# Editing a nanobody against universal stress protein UspA

The target is UspA from Haloferacales: MAYDRIVVATEGSPCANRGVERAIDLAAESGATVHAVYVVDQGIGRPGDWDIVVERQEAEGEDALDTVGDMGAEAGVEVEKHLRRGQPAEQIVGFTEGIDADLIVMGTCGRSGFDRFRHAGSTTERVLRRSSVPVLAVPPDEST

The starting binder is a nanobody: EVQLVESGGGLVQAGGSLRLSCVASGITLSTLQSAWYRQPPGNERDWVATIFRSNTIYADSVKGRFTVSRDNAKNTLYLQMNSLEPEDTATYYCWDFVSDIWGQGTLVTVSS

The nanobody sits against the target's helical stretch from Thr124 to Arg129 and the segment from Pro134 to Pro139, using all three CDR loops and part of its framework. Nanobody residues are numbered sequentially along the chain. Every structure and binding effect described here is computed, not measured. Each step edits the parent sequence, meaning the best design so far, and is compared with it.

## Step 1: Leu32Asn

The binder's Leu32, in CDR1, rests against the target's Glu125 and Arg129. If Leu32Asn is engineered in, the target is predicted to find the nanobody a far looser partner. No reliable pose emerges. Leucine probably covers the carbon stems of those charged side chains, which a small polar amide does poorly.

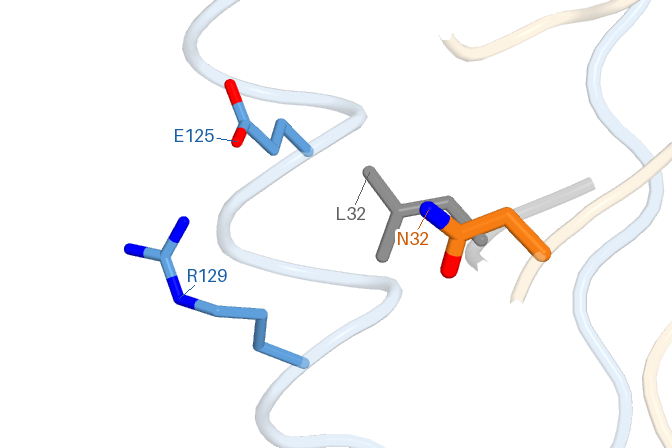
Leu32Asn beside Glu125 and Arg129, with the old side chain gray, the new one orange and target residues blue. Here and below, any dashes link polar atoms that lie close in one sampled model; the text counts only contacts that most of the models share.

## Step 2: Ile57Leu

Ile57, in CDR2, touches the target's Leu136. With Ile57Leu, predicted binding stays about where it was. Leucine contacts the target's Pro134 instead, apparently trading one hydrophobic contact for another. Ile57 stays.

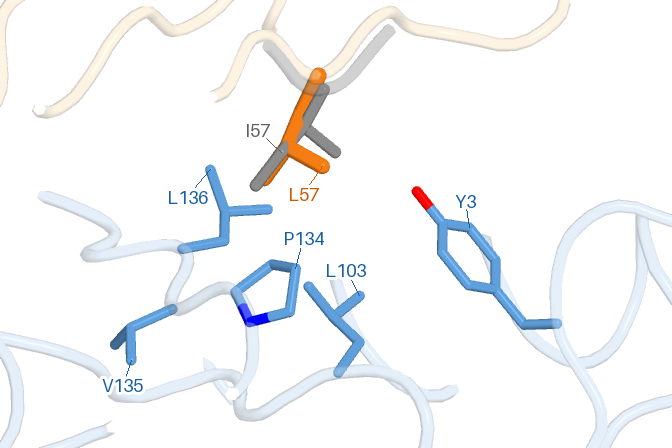
Ile57Leu near the target's Leu103, Pro134 and Leu136.

## Step 3: Val98Asp

Val98, in CDR3, has no steady contact with the target. For the Val98Asp variant, modelled binding improves, and the edit is carried forward. Aspartate finds no lasting partner either, so direct contacts do not explain the gain. The target's Arg118 is nearby and could favor a negative charge. Elsewhere, the binder's Asp60 loses contact with the target's like-charged Glu29.

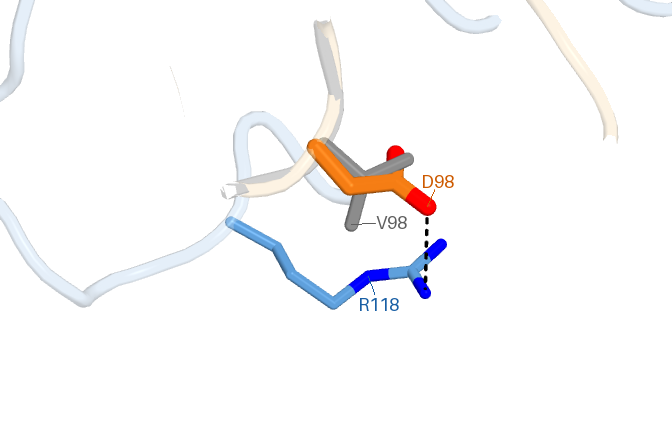
Val98Asp near the target's Arg118.

## Step 4: Phe52Leu and Phe97Tyr

Phe52, in CDR2, lies on the target's Leu128, Pro134 and Val135. Phe97, in CDR3, meets its His119, Thr124, Glu125, Leu128 and Ala137. The double variant is expected to bind less strongly than the parent sequence.

Tyr97 hydrogen-bonds to the target's Arg111 and Glu125 backbone, but Leu52 keeps only Pro134, and the binder's Leu32 and Gln33 both lose the target's Leu128. Lost packing may outweigh the new bonds, though neither edit can be blamed individually.

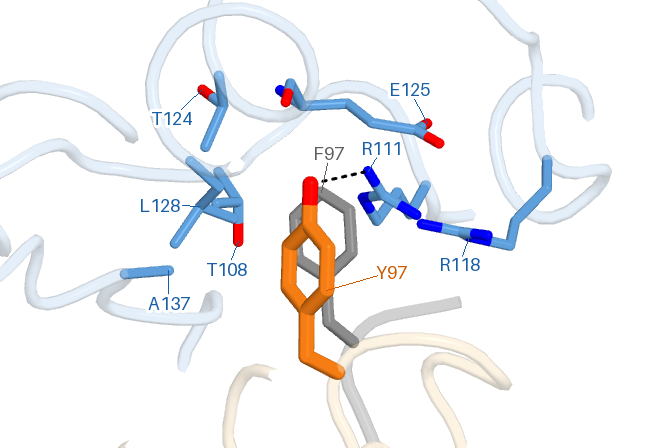
Phe97Tyr among the target's Arg111, Thr124, Glu125, Leu128 and Ala137.

## Step 5: Trp95Gln

Trp95, in CDR3, leans on the target's Pro139. The predicted interface for Trp95Gln is far worse than that of the parent sequence, and the model cannot place the binder with confidence. Proline stacks well against aromatic rings, and glutamine probably offers too little flat surface to substitute.

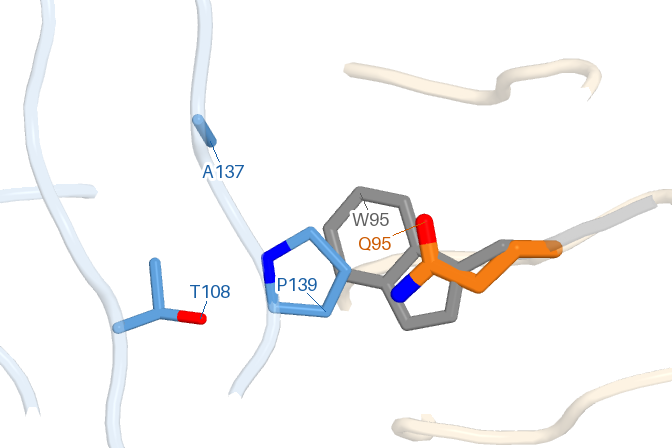
Trp95Gln, overlaid on the earlier pose, near the target's Thr108, Ala137 and Pro139.

## Step 6: Phe52Tyr and Ile57His

Phe52 covers the target's Leu128, Pro134 and Val135, while Ile57 now touches its Leu103 and Pro134. With both edits, the nanobody is predicted to be a looser partner. Its placement becomes uncertain. Both edits bring polar groups to a hydrophobic patch, so either could be responsible.

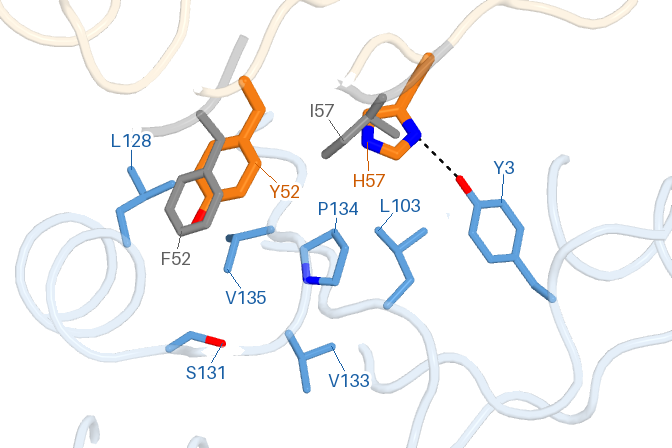
Phe52Tyr and Ile57His near the target's Leu103, Leu128, Pro134 and Val135.

## Step 7: Leu32Tyr and Gln33Leu

Leu32 contacts the target's Glu125, Leu128 and Arg129. Its neighbor Gln33 touches Leu128 and Ala137 and hydrogen-bonds to the backbone of Val135 and Ala137. When it comes to this pair, computed binding gets much worse, leaving no dependable pose. A leucine side chain cannot make those hydrogen bonds, and tyrosine may crowd the helix. The two effects cannot be separated here.

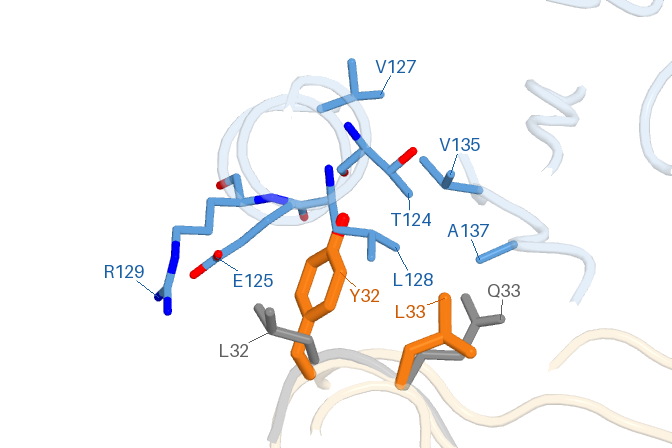
Leu32Tyr and Gln33Leu, overlaid on the earlier pose, near the target's Glu125, Leu128, Arg129, Val135 and Ala137.

## Step 8: Phe97Gln and Ser99Asn

Phe97 sits among the target's His119, Thr124, Glu125, Leu128 and Ala137, whereas Ser99 has no steady partner. For this variant, predicted binding deteriorates sharply. No convincing complex is found. Losing the well-surrounded ring is the likelier cause, although the pairing leaves that unproven.

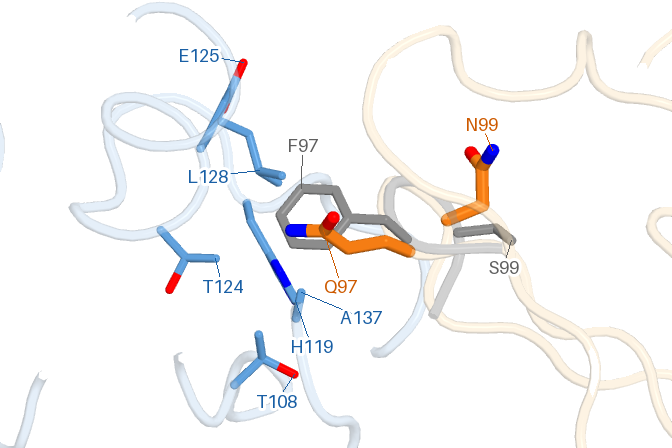
Phe97Gln and Ser99Asn, overlaid on the earlier pose, near the target's His119, Thr124, Glu125, Leu128 and Ala137.

## Step 9: Arg53Lys and Asp98Phe

Arg53, in CDR2, hydrogen-bonds to the target's backbone at Leu128, Arg129 and Ser131, where the helix ends. Asp98 has no steady contact. In the model, this variant seems to bind far less strongly than the parent sequence, and its position is unresolved. Lysine has a shorter reach, and phenylalanine replaces a charge with a greasy ring. This step alone cannot say which matters.

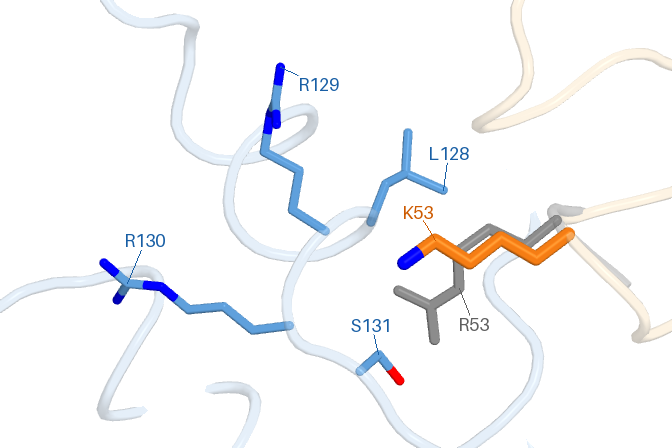
Arg53Lys beside the target's Leu128, Arg129, Arg130 and Ser131.

## Step 10: Ser99Gly

Ser99, in CDR3, makes no lasting contact with the target. The predicted interface for Ser99Gly is about as good as that of the parent sequence, which is retained. Glycine also finds no partner, and a few contacts shift elsewhere. The serine side chain therefore seems dispensable.

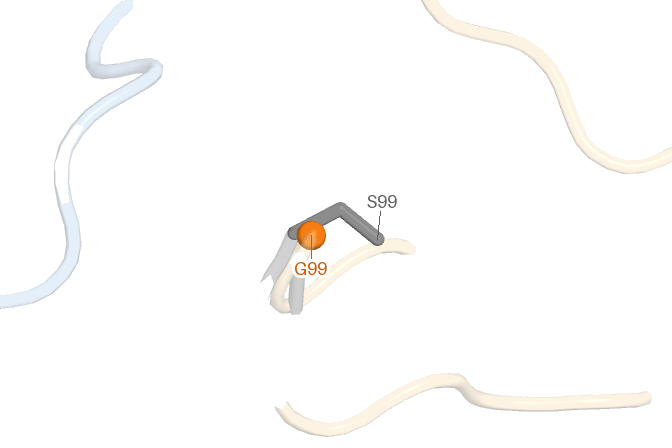
Ser99Gly, with no target residue close enough to draw.

## Step 11: Phe97Trp and Asp98Leu

Phe97 nestles between the target's helix and Ala137, next to the unpartnered Asp98. If both edits are made, the target is expected to find the nanobody a looser partner.

The pose shifts. Trp97 reaches the target's Arg111 but loses His119, Thr124 and Ala137, and the Leu98 backbone hydrogen-bonds to Arg111. The binder's Leu32 and Gln33 pull away from the target's Leu128. The larger ring may not fit, though losing the aspartate could also contribute.

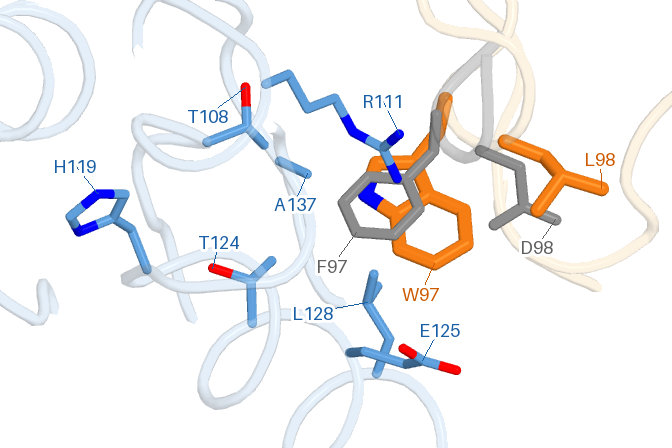
Phe97Trp and Asp98Leu near the target's Arg111, Thr124, Glu125, Leu128 and Ala137.

## Step 12: Ile57Phe

Ile57 lies against the target's Leu103 and Pro134. With Ile57Phe, modelled binding gets far worse. The nanobody can no longer be placed reliably. Since leucine is tolerated here, the likely problem is the ring's size and shape: hydrophobicity alone is not enough.

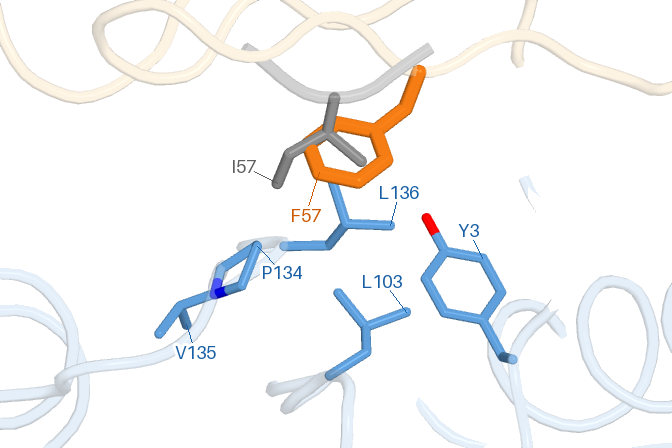
Ile57Phe near the target's Leu103, Pro134 and Leu136.

## Step 13: Arg53Lys

Arg53 donates hydrogen bonds to the target's backbone at Leu128, Arg129 and Ser131. For Arg53Lys alone, predicted binding persists essentially unchanged, and arginine stays. Lysine reaches the same residues, probably because the exposed carbonyls at a helix end welcome either positive group. This suggests that the loss in step 9 comes from Asp98Phe, alone or in combination.

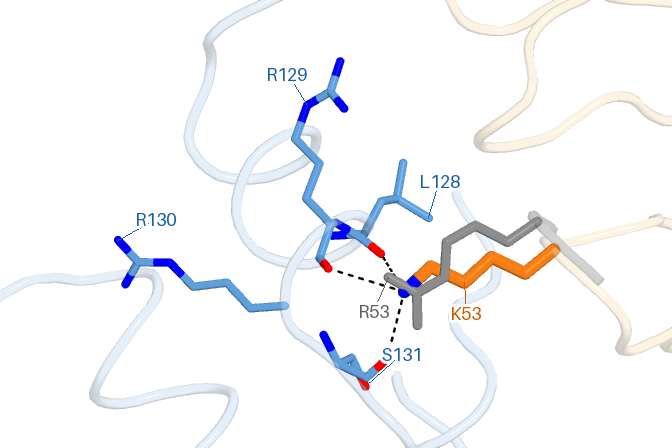
Arg53Lys near the target's Leu128, Arg129, Arg130 and Ser131.

## Step 14: Phe52Trp and Asp100Gly

Phe52 contacts the target's Leu128, Pro134 and Val135. Asp100, in CDR3, only grazes its Gly110, His119, Pro139 and Pro140. This variant is predicted to bind far more strongly than the parent sequence, and both edits are carried forward.

Trp52 keeps the old contacts, adds the target's Ser131 and Val133, and hydrogen-bonds to the Leu128 backbone. Gly100 has no steady contact. The indole plausibly fills the site better while supplying a well-placed donor, but removing the aspartate may help too, and neither edit is tested alone.

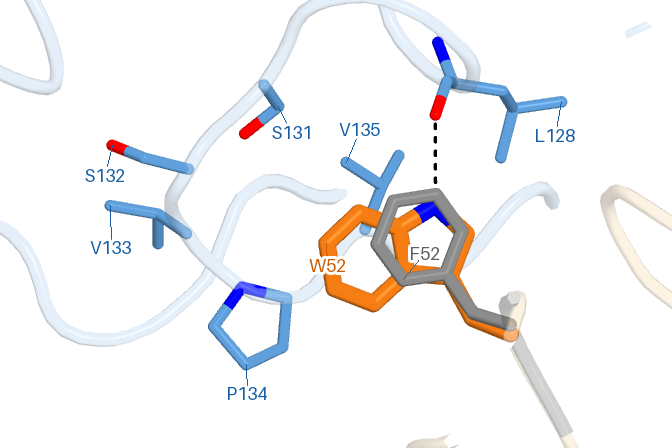
Phe52Trp among the target's Leu128, Ser131, Val133, Pro134 and Val135.

## Step 15: Thr56Pro

Thr56, in CDR2, has no steady target contact. The computed interface for Thr56Pro is better than that of the parent sequence, so the edit is kept. Proline has no steady contact either, but a salt bridge appears between the binder's framework Arg45 and the target's Glu142. Proline may stiffen CDR2, though the contacts do not establish the cause.

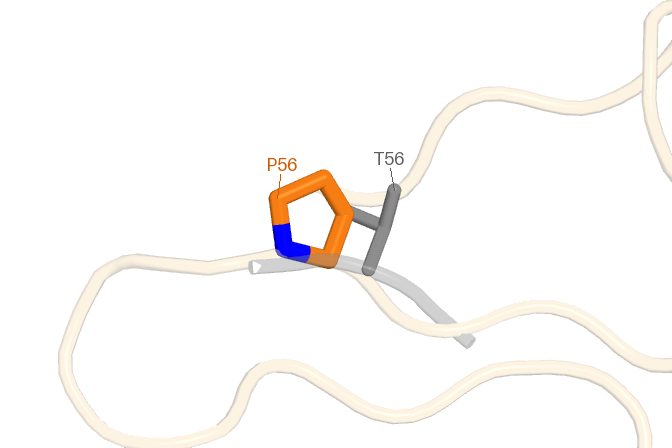
Thr56Pro, with no target residue close enough to draw.

## What UspA wants from a binder

The best design carries Phe52Trp, Thr56Pro, Val98Asp and Asp100Gly, and is predicted to bind far better than the start, with a confidently modelled interface.

Its sequence is: EVQLVESGGGLVQAGGSLRLSCVASGITLSTLQSAWYRQPPGNERDWVATIWRSNPIYADSVKGRFTVSRDNAKNTLYLQMNSLEPEDTATYYCWDFDSGIWGQGTLVTVSS

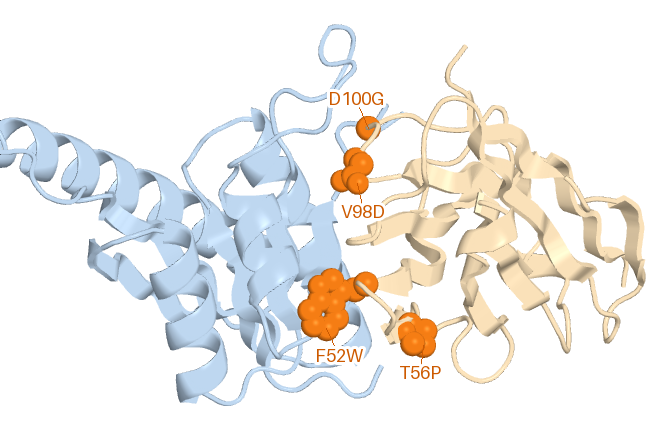
The final complex, with the target pale blue, the binder pale orange and the changed side chains as orange spheres.

The predictions favor hydrophobic cover around the target's Leu128, supplied by the binder's Leu32, Trp52 and Phe97. They favor Trp95 against the target's Pro139 and a mid-sized aliphatic residue at binder position 57 against Pro134. The framework adds Trp47 on the target's Leu26 and Leu136, although no edit tests it.

The central hydrogen bonds go to the target's backbone, from Gln33, Trp52 and either arginine or lysine at 53. Away from direct contact, the predictions favor Pro56 and Asp98, and accept Gly100 alongside Trp52.

They disfavor polar amides at binder positions 32 and 95 and a phenyl ring at 57. With less certainty, because the edits come in pairs, they also disfavor replacing Gln33 or Phe97, putting leucine or tyrosine at 52, and making position 98 hydrophobic.